# Designing a minibinder against a bacterial LIM zinc-binding domain-containing protein

Target sequence: MDRANKPLPNDWRRQGQERYLRGVRLIPRAYRPYRPGWEHDHCEFCGAKFSCHEGDLKDGYSTEDGYHWLCAQCFADFKDEFAWELGEEVPEEPG

Starting binder, 88 residues: SPRARRMARNLRRLSRKLGGEYIRILERILEEYRRYGAGIIVPIQGRRIRFNESDMKFLARVIEKFANLENPSQEDLRKTMEHFLANQ

Structure prediction before any mutation:
Amino acid sequence: MDRANKPLPNDWRRQGQERYLRGVRLIPRAYRPYRPGWEHDHCEFCGAKFSCHEGDLKDGYSTEDGYHWLCAQCFADFKDEFAWELGEEVPEEPG
Amino acid sequence: SPRARRMARNLRRLSRKLGGEYIRILERILEEYRRYGAGIIVPIQGRRIRFNESDMKFLARVIEKFANLENPSQEDLRKTMEHFLANQ
Repeated sequence: MDRANKPLPNDWRRQGQERYLRGVRLIPRAYRPYRPGWEHDHCEFCGAKFSCHEGDLKDGYSTEDGYHWLCAQCFADFKDEFAWELGEEVPEEPG
Repeated sequence: SPRARRMARNLRRLSRKLGGEYIRILERILEEYRRYGAGIIVPIQGRRIRFNESDMKFLARVIEKFANLENPSQEDLRKTMEHFLANQ
């Protein structure tokens, strides 16, 4: 469910993320592990699971380095509060 | 491990501010992680739950965030942990 709402001031998902996520660029992406042997990740806000396995989230938003992930619901809920910039993936040069 | 050391420091700070079931669960998870590294299996509330490195990354963030709050909420920690564990 995607609700573009203003979460209440006491929303349980607020856990100090502004220290490292305020104003960052987030890229909509299909989920991929951060590195070999990394099998899943969790939304930085609600903890929802991303993986390649059936039943888990298959896409969302990540920081440019792919280390932090957000589900669509938490992106919609907190994007204005955190002033996130929506980016796009830049093709890697042949190398 | 550097992550385990940071988690231990932050969990000590958090435990001075907040007690309860999920603090004890976090302490047990961290004890196993410090001893055996990622890939541990911990019995929690009647389940045997595996924790890989990504799980420990998330838990490290949760512990740090709550430890940095002046008045961390039991209800907020509970909701965070219940949601996380339900997705394991």

The target comes from a bacterial LIM zinc-binding domain-containing protein. Its site combines strand residues (D41, H42, G47 to K49), a helical patch (Q17, R19, Y20) and loops carrying W12, Q15, W38, H40, E44 and Y67. The binder's third helix runs from target W38 and H40 toward Q15 and Y20, while its fourth helix lies against target W12.

All structures here are computer models, and every binding outcome is a prediction drawn from them rather than a measurement. Each round edits the incumbent, the best design so far, and is compared with it.

## 1. S54P

What does proline do near the start of the binder's third helix?

Result: With S54P, predicted binding is stronger. Serine rests against target W38 and H40 and hydrogen-bonds to the H40 backbone. Proline keeps only the packing, and binder K65 loses hydrogen bonds to target Y20 and E44. The contacts do not explain the gain, though proline may stiffen the helix's first turn. The edit is carried forward.

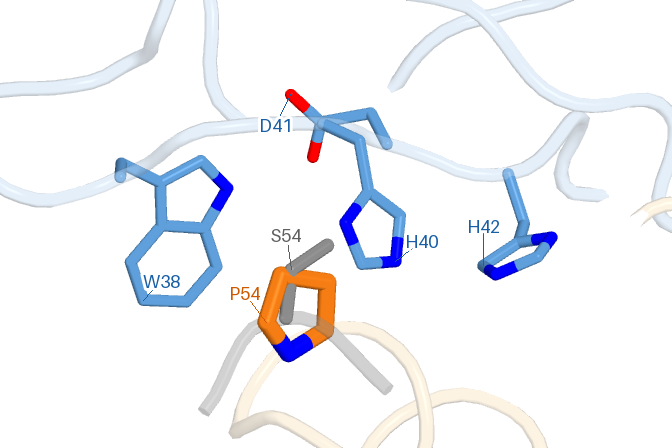
S54P near target W38, H40, D41 and H42, with the old side chain gray, the new one orange and target residues blue. Here and below, any dashes link polar atoms that lie close in one sampled model; the description keeps to bonds found in a majority of the models.

## 2. K65R

Does it matter which positive side chain sits farther along this helix?

Result: K65R greatly outperforms the incumbent in silico. Lysine contacts target R14 and Q15. Arginine lies against Q15, Q17 and Y20, hydrogen-bonds to Q15, Y20 and the E44 backbone, and forms a salt bridge with E44. Its broad guanidinium group probably suits this polar patch by reaching several partners at once. The incumbent now includes R65.

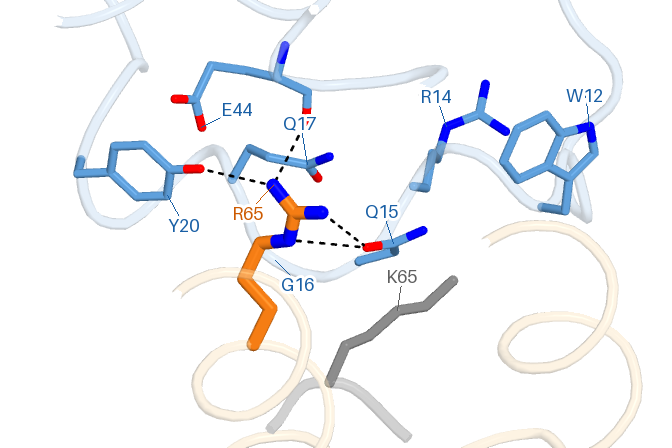
K65R among target Q15, Q17, Y20 and E44.

## 3. K57H

Can histidine stand in for the third-helix lysine facing target D41?

Result: K57H makes predicted binding much weaker. Both side chains touch target W38 and Y67, but the salt bridge to D41 and the hydrogen bond to the Y67 backbone disappear. Histidine is shorter and mostly uncharged, which likely accounts for the loss. The binder keeps K57.

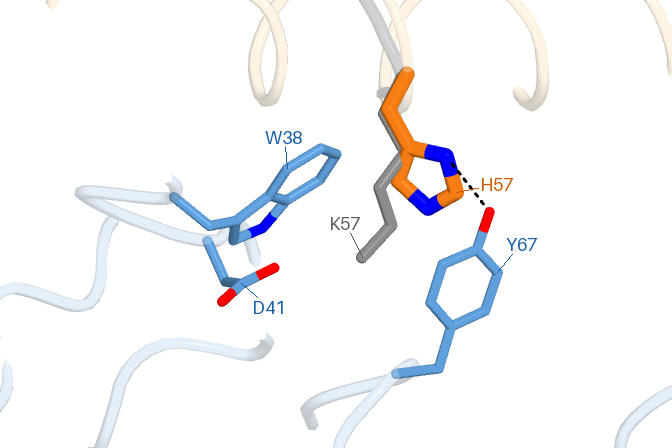
K57H beside target W38, D41 and Y67.

## 4. N52E and N87Q

What happens when two binder asparagines, in a loop and in the fourth helix, become longer residues?

Result: Predicted binding is improved by N52E with N87Q. Position 52 trades a hydrogen bond to target E39 for packing against H40. Where N87 only grazes the target strand, Q87 settles against A48 and K49 and hydrogen-bonds to the K49 backbone. Extra reach may help, but neither edit can be credited alone. Both are kept.

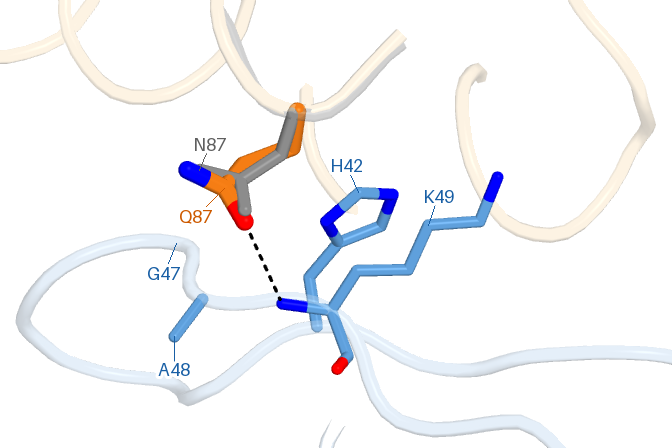
N87Q alongside target G47, A48 and K49.

## 5. P54S

How does serine at position 54 fare in the present binder?

Result: The predicted effect of P54S is negative. Serine preserves packing with target W38 and H40 and adds hydrogen bonds to the H40 side chain and backbone. As in round 1, proline's rigidity seems to be worth more than such bonds, and P54 stays.

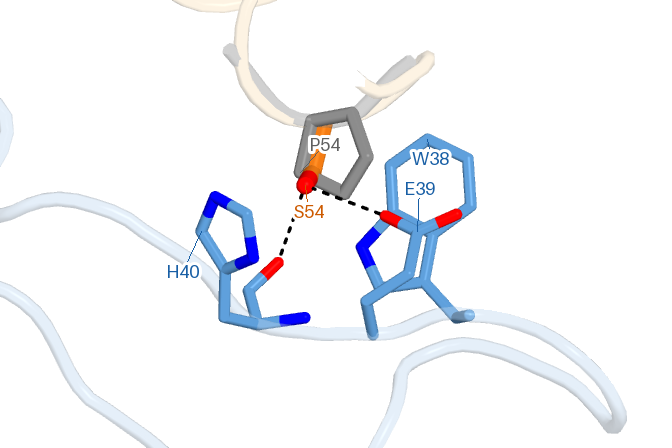
P54S next to target W38, E39 and H40.

## 6. F66G

What follows from removing the third-helix aromatic ring beside target Q15?

Result: F66G is predicted to be highly damaging. Phenylalanine leans on Q15, whereas glycine makes no lasting contact. The neighboring binder R65 also loses its hydrogen bonds to target Q15 and Y20 and its packing with Q17. The ring may help position that network, and glycine may loosen the helix. F66 is retained.

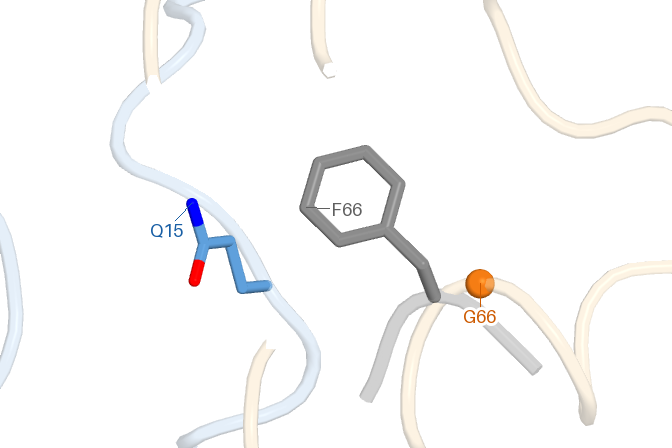
F66G opposite target Q15.

## 7. D55E and K57R

How do two larger side chains with the same charges behave in the third helix?

Result: D55E with K57R sharply reduces predicted binding. E55 still hydrogen-bonds to target H40 and H42, and R57 still pairs with D41, but its bond to the Y67 backbone is missing. Binder E53 and P54 also come away from target W38. The added bulk may shift the helix, though the two edits cannot be separated. Neither is adopted.

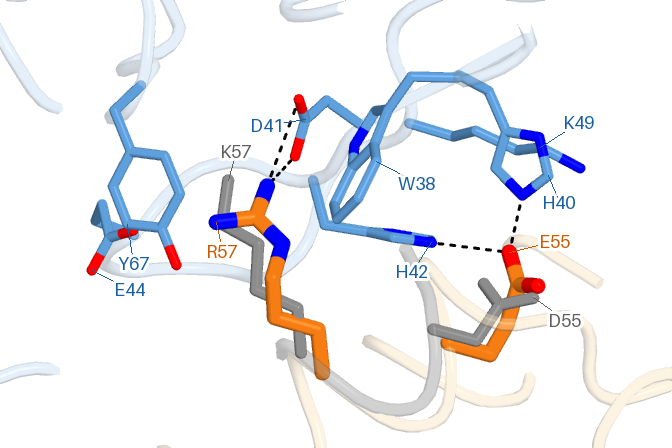
D55E and K57R with target W38, H40, D41, H42 and Y67.

## 8. T80I

Does a more hydrophobic fourth-helix residue suit target W12?

Result: T80I underperforms in silico. Isoleucine still touches W12 and reaches target C46, but it cannot make threonine's hydrogen bond to Q15. The hydroxyl appears more useful than the extra packing, so T80 remains.

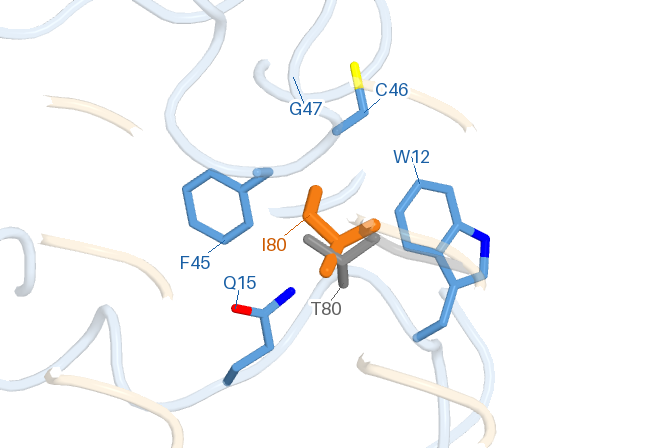
T80I near target W12, Q15 and C46.

## 9. P54L

What about leucine at position 54, facing target W38 and H40?

Result: Predicted binding is far weaker with P54L. Proline sits against both rings, while the variant cannot be placed reliably on the target, leaving its contacts unknown. Greater bulk or lost rigidity could be responsible. The incumbent stands.

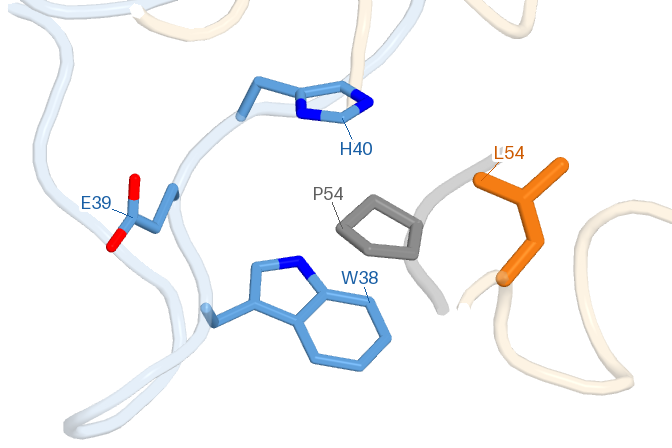
P54L, overlaid on the incumbent's pose, with target W38, E39 and H40.

## 10. D76I

Should the fourth-helix aspartate beside target W12 become nonpolar?

Result: D76I reduces predicted binding. Isoleucine keeps the W12 contact and adds one with target Q15, but binder R65 loses its hydrogen bonds to the Q15 and Y20 side chains and bonds to the Q15 backbone instead. The new packing may disturb that polar network. D76 is kept.

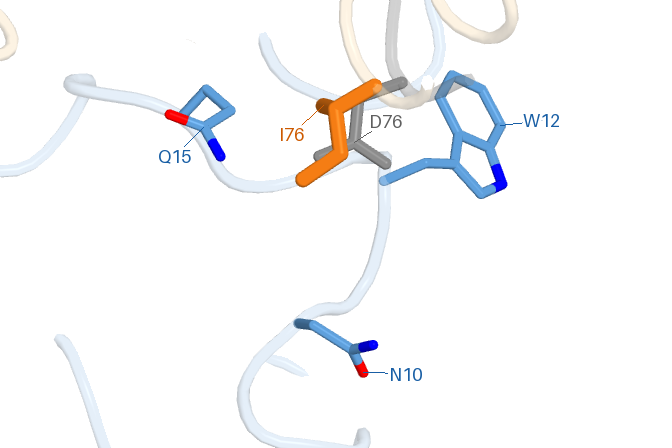
D76I beside target N10, W12 and Q15.

## 11. N68D

What does a negative charge at the end of the third helix do near target R19?

Result: N68D leaves predicted binding essentially unchanged. Asparagine only brushes R19, while aspartate forms a salt bridge with it, and binder D55 loses packing against target H40. Competition from water may limit the value of the new charge pair. The incumbent keeps N68.

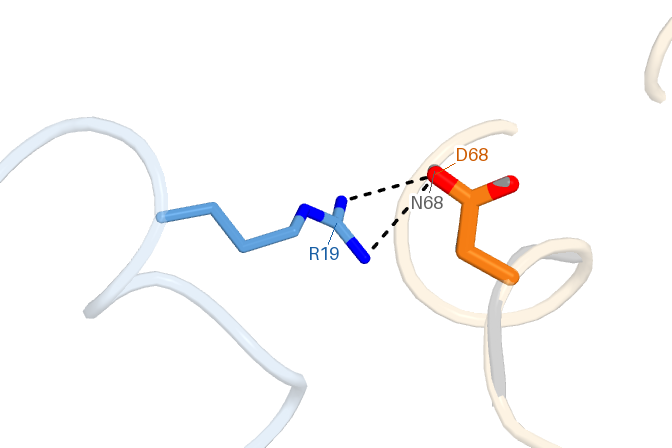
N68D facing target R19.

## 12. L69N

How does the binder respond to a polar residue in the loop after the third helix?

Result: L69N is predicted to be tolerated, with no clear gain. Leucine makes only glancing contact with target Q15 and asparagine has no consistent partner, so little seems to be at stake. L69 stays.

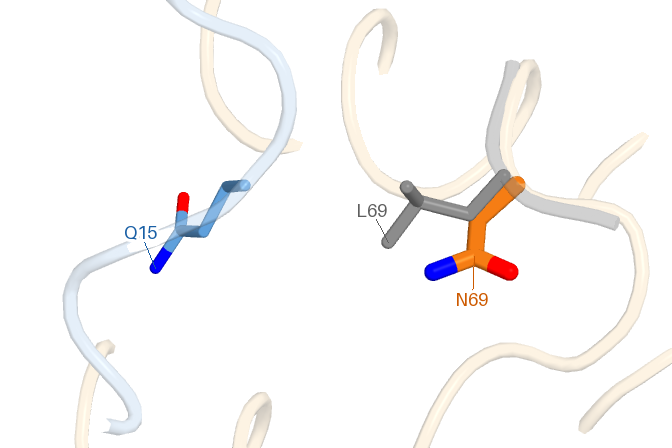
L69N near target Q15.

## 13. D55H

Can histidine replace the third-helix aspartate that meets target H40 and H42?

Result: D55H has a strongly negative predicted effect. Aspartate hydrogen-bonds to both target histidines, whereas H55 holds only H40, and binder E52 loses its H40 contact. A compact carboxylate appears well suited to bridging the pair. D55 is retained.

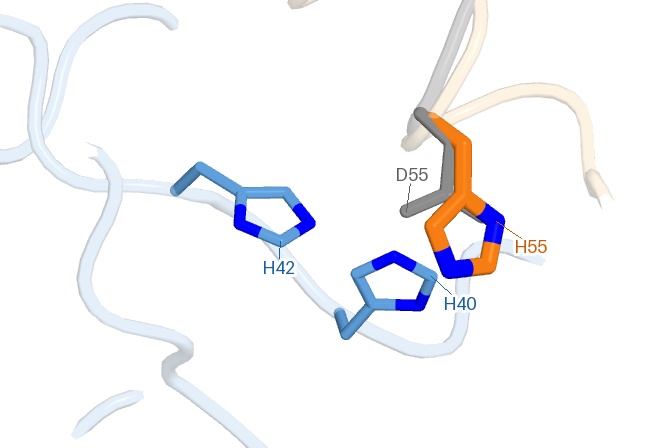
D55H with target H40 and H42.

## 14. I49L

Does side-chain branching matter at this position in the binder's second strand?

Result: With I49L, predicted binding is about the same. Neither residue makes sustained contact with the target, and their similar size and chemistry probably preserve the fold. The edit is not carried forward.

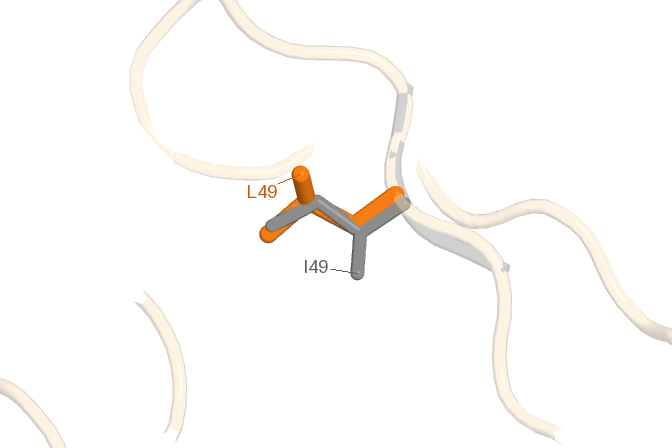
I49L in the binder, with no target residue close enough to draw.

## 15. K57T

What does a small polar side chain do at binder position 57?

Result: K57T weakens predicted binding. Threonine touches target W38 but gives up the D41 salt bridge and all contact with Y67. As with histidine, missing length and charge are the likely cause, although the contacts do not explain why threonine costs less. K57 remains.

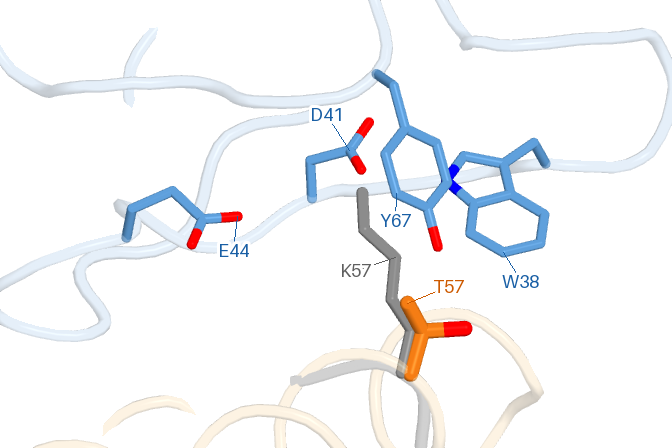
K57T among target W38, D41, E44 and Y67.

## 16. F58I and L69M

What comes of exchanging two hydrophobic residues, one in the third helix and one in the following loop?

Result: F58I with L69M underperforms by a wide margin in silico. Phenylalanine spans target H42 and G47, while isoleucine reaches only H42. M69 lacks even leucine's light touch on Q15, and binder K57 and R65 lose contacts with target W38, Q15 and Q17. Since position 69 tolerates asparagine, the missing ring is the likelier cause, but F58I is not tested alone. Both edits are dropped.

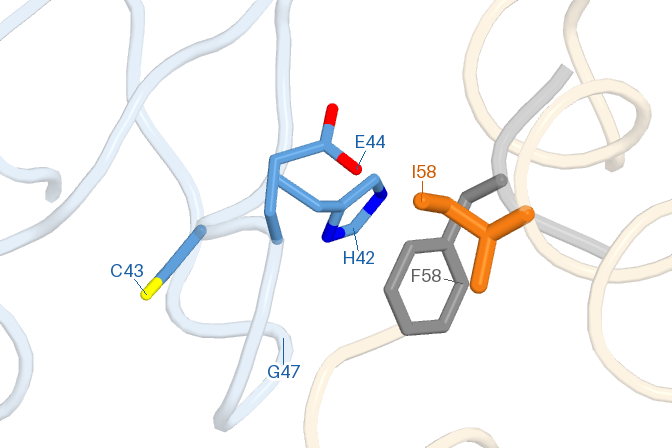
F58I against target H42, C43, E44 and G47.

## 17. E52R

What does reversing the charge do in the loop before the third helix?

Result: The predicted effect of E52R is roughly neutral. Arginine keeps glutamate's packing with target H40 and adds a salt bridge to E39, while binder D55 loses its packing with H40. This position seems to accept either charge, and E52 stays.

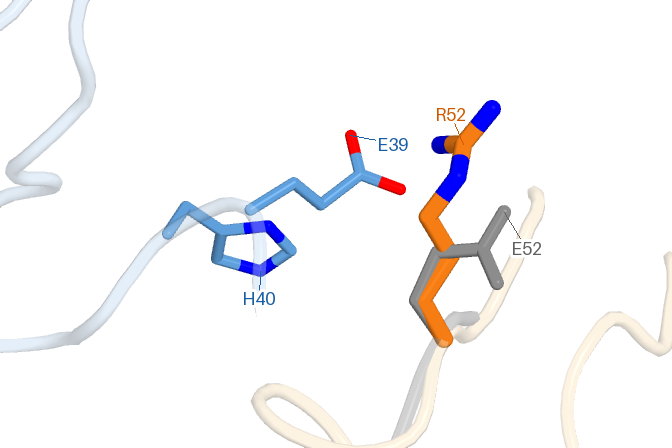
E52R beside target E39 and H40.

## The final design

The best design of the series is the incumbent from round 4, carrying N52E, S54P, K65R and N87Q. Its predicted binding is much stronger than the starting binder's, and its interface is modeled with confidence.

Final sequence: SPRARRMARNLRRLSRKLGGEYIRILERILEEYRRYGAGIIVPIQGRRIRFEEPDMKFLARVIERFANLENPSQEDLRKTMEHFLAQQ

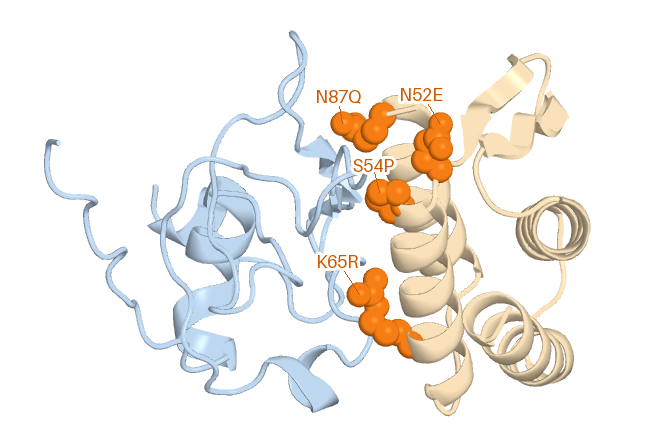
The final complex, with the target pale blue, the binder pale orange and side chains that differ from the start as orange spheres.

## What this target wants from a binder

The predictions favor a third helix with proline at 54 against target W38 and H40, aspartate at 55 bridging H40 and H42, and lysine at 57 reaching D41 and the Y67 backbone. Farther along, they favor arginine at 65 for target Q15, Y20 and E44, with phenylalanine beside it at 66. An aromatic ring at 58 over target H42 and G47 also looks preferable, on the evidence of a paired edit.

On the fourth helix, the models prefer polar D76 and T80 to isoleucine, even beside target W12. Binder Q87, which reaches the target K49 backbone, is favored together with E52. Binder positions 49, 52, 68 and 69 tolerate the single edits tried.

The predictions argue against serine or leucine at 54, histidine at 55, shorter uncharged residues at 57, enlarging 55 and 57 together, and glycine at 66. An added hydrogen bond or salt bridge does not by itself improve predicted binding, so judge each new contact alongside what happens to its neighbors.